Side-chain choice in a minibinder against molybdenum cofactor guanylyltransferase

A surface that mixes hydrophobic side chains with charges and exposed backbone poses a double problem: a binder must cover the nonpolar groups without leaving the polar ones cut off from water and unpaired. The site considered here, on molybdenum cofactor guanylyltransferase from Microbulbifer, was a surface of this kind, formed by helices and neighboring loops. Every structure and binding outcome below came from computation, not experiment.

Target sequence: MARAFVSKSTIGVVLAGGRSSRMGRDKALLAHPQQGNFLQHAEALLSELPLEKVVTSGARPGAIEDLVPERGPLGGLYSVALATGANAALVIPVDMPLLGREHLAELLAEGQASGRPCYFENFFFPLWLPLNGDCLDYLRRAVEGSARNSVGALLRHLGAKSIPIKSAGDWHRNINTPADYLGLSTPDKTPENSFLRDH

Starting minibinder, 81 residues: SEEILKAILAILNEQIEKIIIPVRKVLKQLDDLLAMKSSGEIERRIEEKESELGELLKIAEVLMAMRPDARRALEAVRAAQ

Backbone model:
């Protein structure tokens, strides 16, 4: 009974709100190269993993809205922790459409084994985050203004673990500009478009 | 029982709504203070409001932590019927 709750206590969280929606376009609704929009793709990806459930953070129908608005990703995570009562979260942003299941599965396994917050080096998201008392206390202090409100500060406080990136790839690419988005849809960015190899 | 769990959820929702109102009021007061010219008195009032917000959020944490447990218990009772 208790062991089953531990394996099922991690929820999937899509960060789909805050400042990312204020760039003049709602990134969550951008068409994904595969199918659906960025939000639908992120939710489907998390649904492939053995998670208790998948929730979305943001001001959207069916999503968890921030109790304390205008507090960035930590504001969203605070409200998700309160609303769900989950023991841990596997958190992905909506603007990483190339993120793969294998990377999330690795992160989930590492987080569950260590109990420490974990992320891939140089990229705070995707993130496995225990929603324990120490984490919740920091999130509250960050949203109220008495602690530094940044993901880096949270992870440093909690003694997070970074996982090495073993191969370069595009899976960690954020889509922040129209040029970034067009790069997803255009195959002319393949390595074989390098014009320095003939001869 | 299902009736008791429904009553608990209704009470929790009511109490959560009651706590959200002062949270929103303190947030508005903080926004107003942060827009004012900085002084020793303004900084002291900001600290007082941040402390007040923190205490309200601690209360909200307790109330909101009870809601998922009550909801799960209700679903379990309904599934057994």
């Amino acid at each position: 009974m208790a062991r089953a709750f531990v394996s099922k206590s991690t929820i999937g969280v899509v960060l789909a709100g805050g400042r990312s929606s204020r760039m003049g376009r709602d990134k969550a609704l951008l068409a994904h190269p595969q199918q659906g929009n960025f939000l639908q793709h992120a939710e489907a990806l998390l649904s492939e993993l053995p998670l208790e459930k998948v929730v979305t953070s943001g001001a959207r129908p069916g999503a968890i809205e921030d109790l304390v608005p205008e507090r960035g990703p930590l504001g969203g995570l605070y409200s998700v922790a309160l609303a769900t009562g989950a023991n841990a979260a596997l958190v992905i942003p909506v603007d990483m459409p190339l993120l793969g299941r294998e990377h999330l599965a690795e992160l989930l396994a590492e987080g569950q084994a260590s109990g420490r917050p974990c992320y891939f080096e140089n990229f705070f998201f995707p993130l496995w985050l225990p929603l324990n008392g120490d984490c919740l206390d920091y999130l509250r202090r960050a949203v109220e203004g008495s602690a530094r409100n940044s993901v880096g500060a949270l992870l440093r406080h909690l003694g997070a673990k970074s996982i090495p990136i073993k191969s370069a790839g595009d899976w960690h690419r954020n889509i922040n500009t129209p040029a970034d988005y067009l790069g997803l849809s255009t195959p002319d960015k393949t390595p074989e478009n390098s014009f320095l190899r003939d001869h | 029982s299902e009736e008791i769990l429904k009553a608990i959820l209704a009470i929790l929702n009511e109490q959560i709504e009651k706590i959200i109102i002062p949270v929103r009021k303190v947030l508005k007061q903080l926004d107003d203070l942060l827009a004012m010219k900085s002084s020793g008195e303004i900084e002291r009032r900001i600290e007082e409001k941040e402390s007040e917000l923190g205490e309200l959020l601690k209360i909200a944490e307790v109330l909101m932590a009870m809601r998922p447990d009550a909801r799960r218990a209700l679903e379990a009772v309904r599934a057994a019927q």

The starting binder engaged the site mainly through its second helix. There, L57 lay against target L67, V68, Y78 and R140, while E61 formed a hydrogen bond with target Y78 and a salt bridge with target R140. From the first helix, L27 touched target V68. Each step made one replacement in the binder and was compared with the current lead, the best design up to that point.

Step 1. K58D reversed the charge of a second-helix lysine that rested against the similarly charged target R140. The variant ranked far worse and was set aside. No reliable binding arrangement was predicted. Although aspartate might seem the natural partner for arginine, the long hydrocarbon stem of lysine may have supplied packing that outweighed the repulsion.

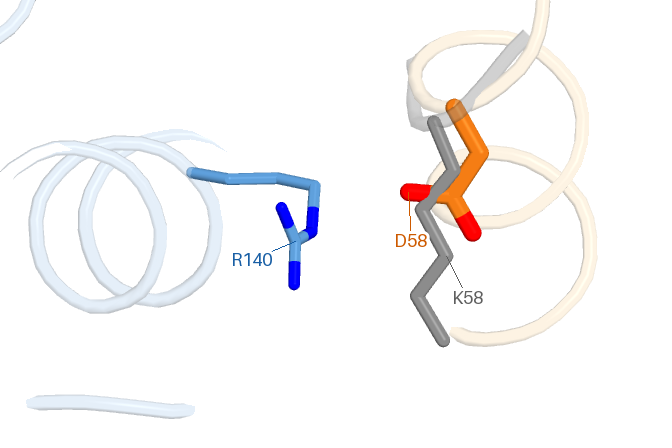
K58D is shown near target R140, with the variant overlaid on the earlier pose, the old side chain gray, the new one orange and target residues blue. The close-ups each come from a single predicted structure, whose polar contacts are dashed; the text follows the consensus of the predictions, so the two can differ.

Step 2. E55I put a branched hydrophobic residue in place of a second-helix glutamate that had no consistent contact with the target. It ranked far worse than the starting design, and the binder could not be placed with confidence. The contacts did not explain this, though replacing a soluble, helix-favoring residue might have affected the binder itself.

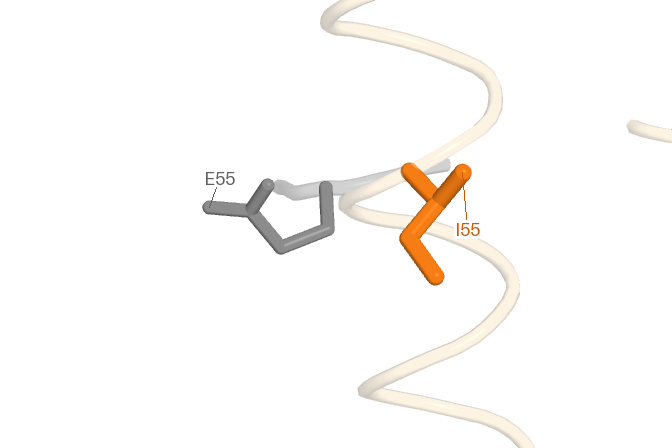
E55I is shown with no target residue close enough to be drawn.

Step 3. I20V shortened by one carbon a first-helix residue that only grazed target L67. The ranking was essentially unchanged, so the starting design remained the current lead. Valine grazed the same leucine, while binder P68 lost its packing against target T84. Neither difference appeared to matter much.

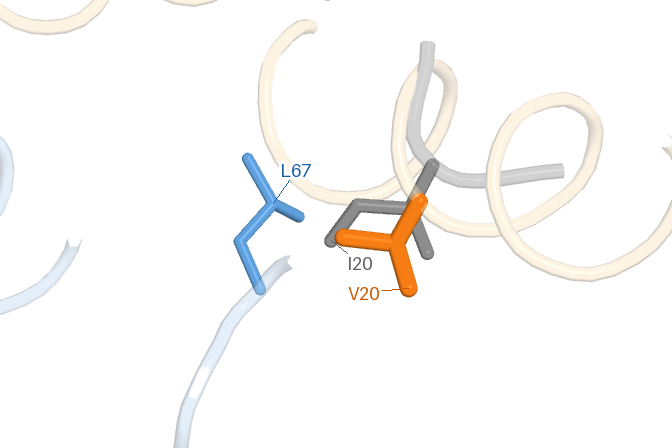
I20V is shown beside target L67.

Step 4. K58Y exchanged the lysine lying against target R140 for a neutral aromatic residue. The result ranked far worse, with no dependable model of the complex. Since both reversing and removing the charge had failed, lysine's slender, flexible chain, or its charge interactions within the binder, probably mattered more than relief of the repulsion.

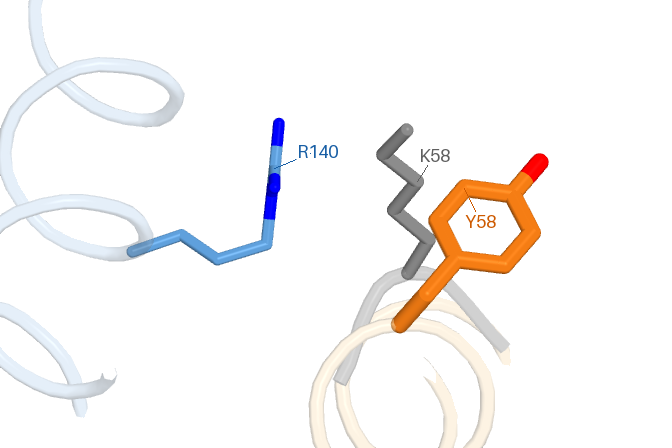
K58Y is shown beside target R140.

Step 5. L53A cut back to a methyl group the second-helix leucine that leaned on target E144. This design ranked far worse than the current lead. Its position on the target was uncertain. A glutamate has nonpolar carbons below its charged tip, and leucine plausibly covered a surface there that alanine could not reach.

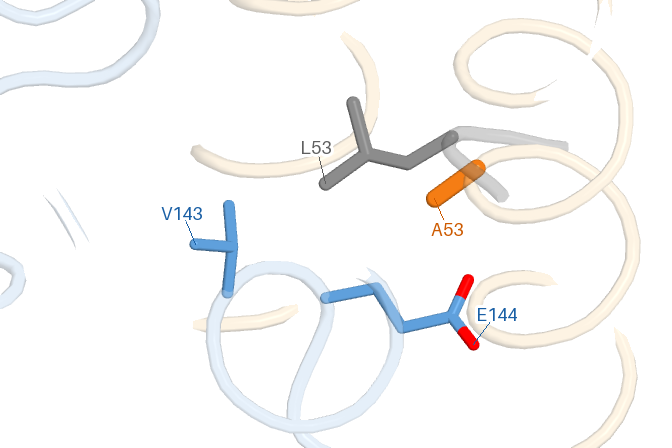
L53A is shown with target V143 and E144.

Step 6. M64F placed an aromatic ring on the second helix where methionine had touched target L82. The variant ranked better and became the current lead. Phenylalanine contacted both L82 and A83 of the target, although binder P68 no longer packed against target T84. A broad, rigid ring probably covered this nonpolar patch more fully than a flexible chain had.

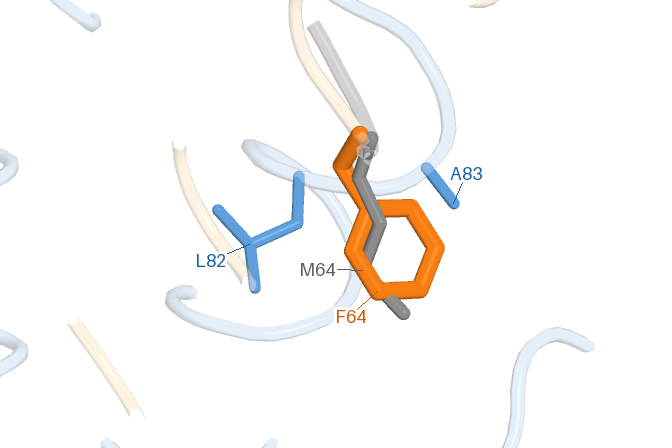
M64F is shown with target L82 and A83.

Step 7. R67S substituted a small polar residue for a second-helix arginine that just brushed target A83. Against the M64F lead it ranked far worse, and no convincing bound arrangement emerged. So slight a contact hardly explained the loss; the change in charge or serine's weaker preference for helices may have contributed.

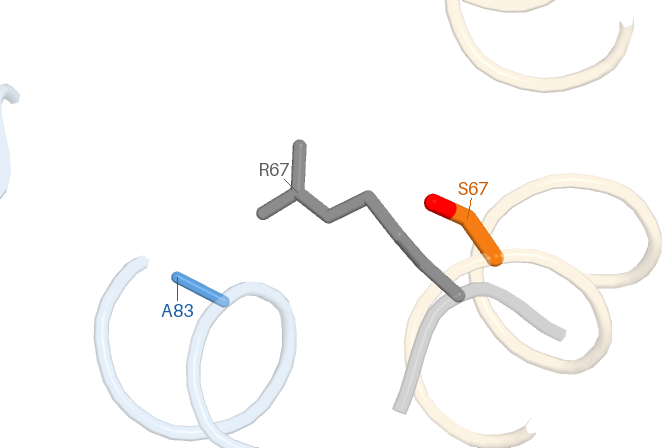
R67S is shown near target A83, with the variant overlaid on the earlier pose.

Step 8. E50K reversed the charge of a second-helix residue that sat against G145 in a target loop. It ranked better and was carried forward with M64F. Lysine kept the packing and added a hydrogen bond to the backbone of target G145, while the backbone hydrogen bond from binder G54 to target E144 disappeared. The likely advantage was that lysine, unlike glutamate, can donate a hydrogen bond to a backbone carbonyl. A positive charge may also have suited the nearby target E144.

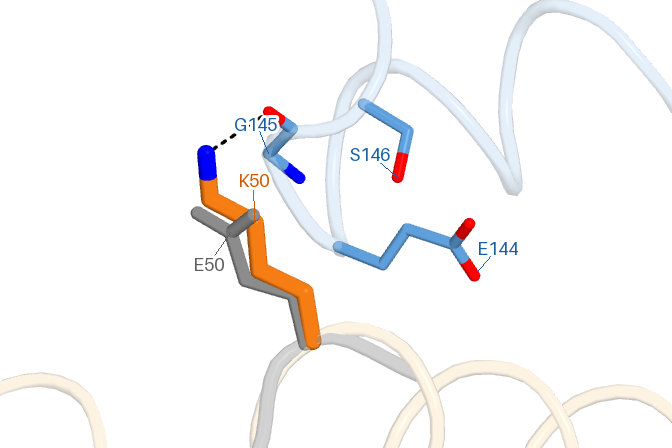
E50K is shown with target E144, G145 and S146.

Step 9. L57M introduced an unbranched hydrophobic chain at the leucine nestled among target L67, V68, Y78 and R140. Conservative as it was, the replacement ranked far worse. The complex could no longer be modelled confidently, suggesting that this spot depended on leucine's shape as well as its hydrophobicity.

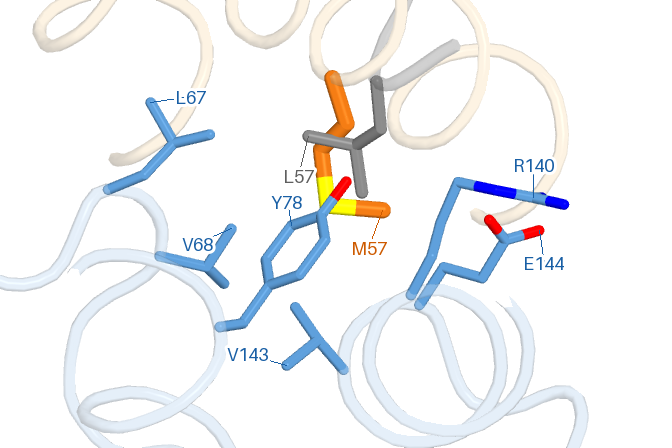
L57M is shown among target L67, V68, Y78, R140, V143 and E144.

Step 10. L57N presented the same four target residues with a polar amide roughly resembling leucine in outline. It too ranked far worse, without a trustworthy placement, and leucine stayed. Burying an amide costs hydrogen bonds to water, which these largely nonpolar surroundings probably could not repay.

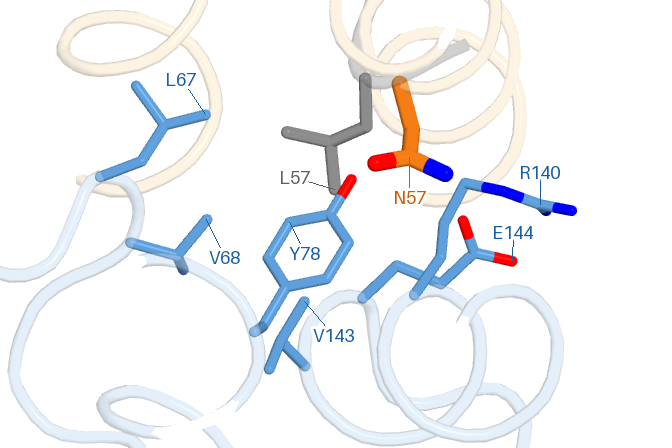
L57N is shown among target L67, V68, Y78, R140, V143 and E144, with the variant overlaid on the earlier pose.

Step 11. F64L replaced the ring covering target L82 and A83 with a smaller aliphatic side chain. The design ranked far worse than the current lead. The binder adopted a different pose, in which L64 had no persistent target contact. Both methionine and phenylalanine extend farther than leucine, so reach may have been essential here.

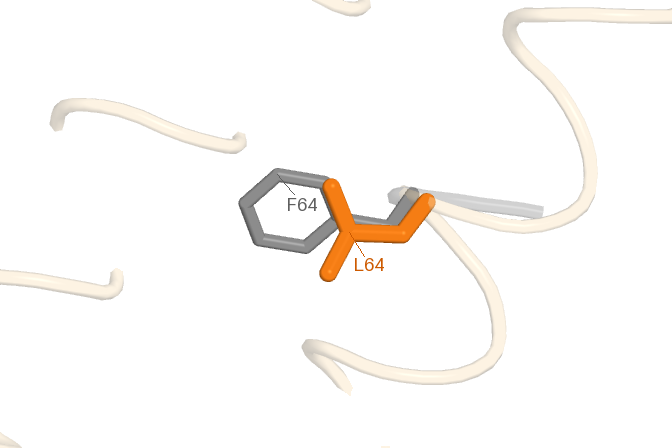
F64L is shown with the two binders superimposed and no target residue close enough to be drawn.

Step 12. I20M lengthened the first-helix side chain that lightly touched target L67. The variant ranked about the same and was not kept. Methionine now packed against target L67, as did binder F64, and binder G54 regained its hydrogen bond to target E144. However, binder R24 lost a hydrogen bond to the backbone of target D66, and binder R24 and L27 both lost contact with target P69. Gains and losses apparently cancelled.

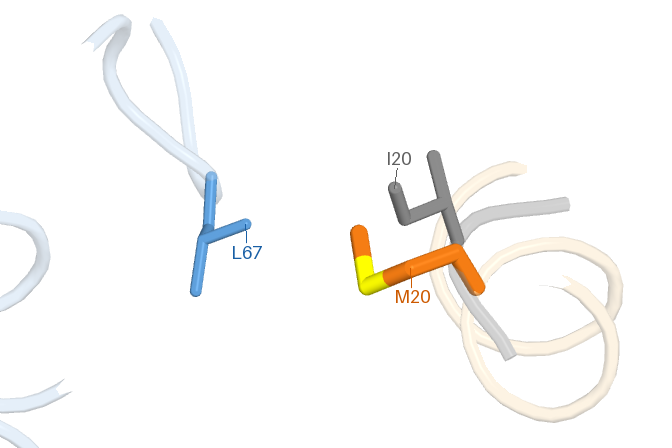
I20M is shown beside target L67.

Step 13. D31E added one methylene group to a first-helix aspartate in marginal contact with target R71. Despite the conserved charge, it ranked far worse. The binder sat differently on the target, and E31 found no steady partner. The shorter acid may have been better positioned, but its faint original contact did not account for so large an effect.

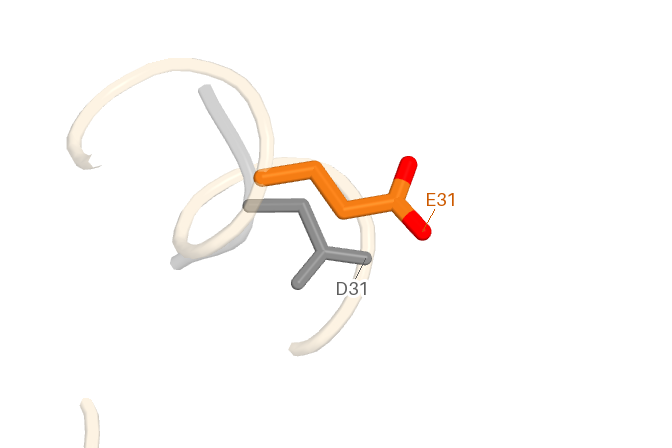
D31E is shown with the two binders superimposed and no target residue close enough to be drawn.

Step 14. L57Y put a large aromatic side chain where leucine met target L67, V68, Y78 and R140. This variant ranked far worse and yielded no reliable complex. The ring was probably too bulky. Taken with methionine and asparagine, it implied a space closely matched to leucine in size, shape and polarity.

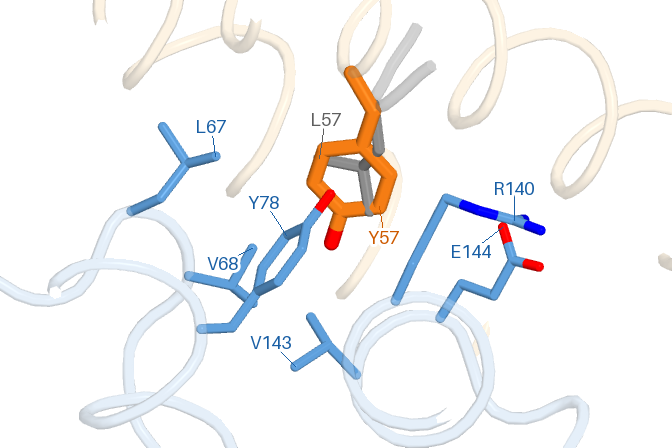
L57Y is shown among target L67, V68, Y78, R140, V143 and E144.

Step 15. P68V replaced a second-helix proline that skimmed target T84 and G85. The design ranked far better and became the current lead, retaining E50K/M64F. The binder's new valine lay against target G85, and binder R72 gained a hydrogen bond to that glycine's backbone. Proline lacks the amide hydrogen needed for regular helical bonding, so its removal may have let the helix settle against the target loop. That effect could not be separated from valine's own packing.

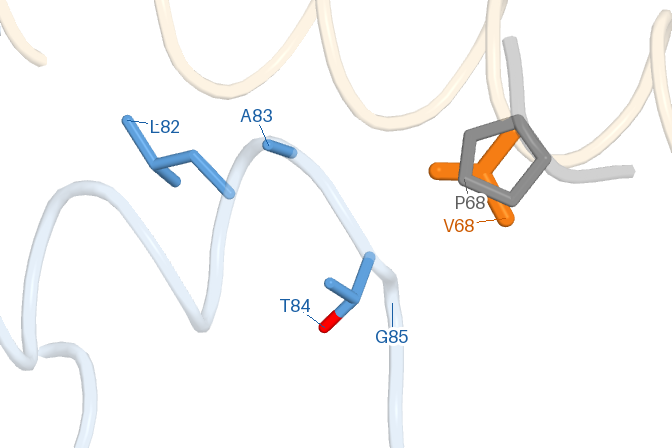
P68V is shown with target L82, A83, T84 and G85.

Step 16. A7K placed a long, charged side chain at a first-helix alanine with no regular target contact. It ranked about level with the current lead and was not adopted. Lysine made no steady contact either, and was presumably accommodated in solvent.

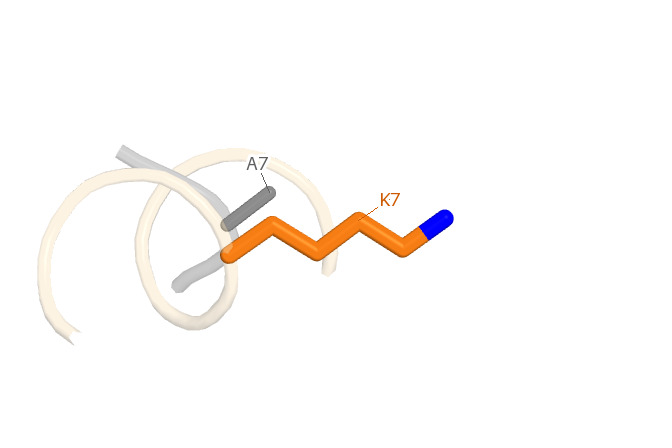
A7K is shown with no target residue close enough to be drawn.

The best design overall was E50K/M64F/P68V, which ranked far better than the start and had a confidently predicted interface.

Final sequence: SEEILKAILAILNEQIEKIIIPVRKVLKQLDDLLAMKSSGEIERRIEEKKSELGELLKIAEVLFAMRVDARRALEAVRAAQ

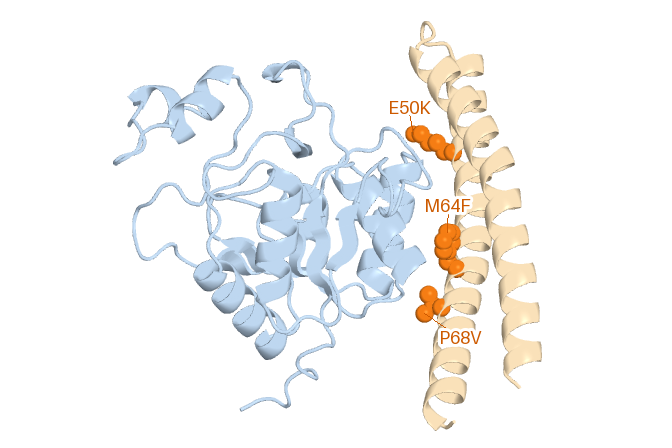
The final complex is shown with the target pale blue, the binder pale orange and the side chains of E50K/M64F/P68V as orange spheres.

For this target, the predictions favored a helix with a closely fitted hydrophobic center and polar partners alongside it. Binder position 57 called for leucine against target L67, V68, Y78 and R140. Nearby, binder L53 covered target E144, and binder K58 was preferred to aspartate or tyrosine despite lying beside target R140. Binder E61 paired with target Y78 and R140, and binder L27 covered target V68 and P69, although neither position was varied. At binder position 31 the predictions preferred aspartate, which formed a salt bridge with target R71 in the final model.

Toward the ends of the interface, predicted binding improved with a lysine at binder position 50 that could bond to the backbone of target G145, an aromatic ring at 64 spanning target L82 and A83, and valine instead of proline at 68, accompanied by a bond from binder R72 to the backbone of target G85. Binder positions 7 and 20 tolerated the replacements tried without benefit. The predictions argued against reshaping binder L57, shortening the side chains at 53 or 64, lengthening the acid at 31, or assuming that binder E55 and R67 were free to change because they made little or no contact with the target.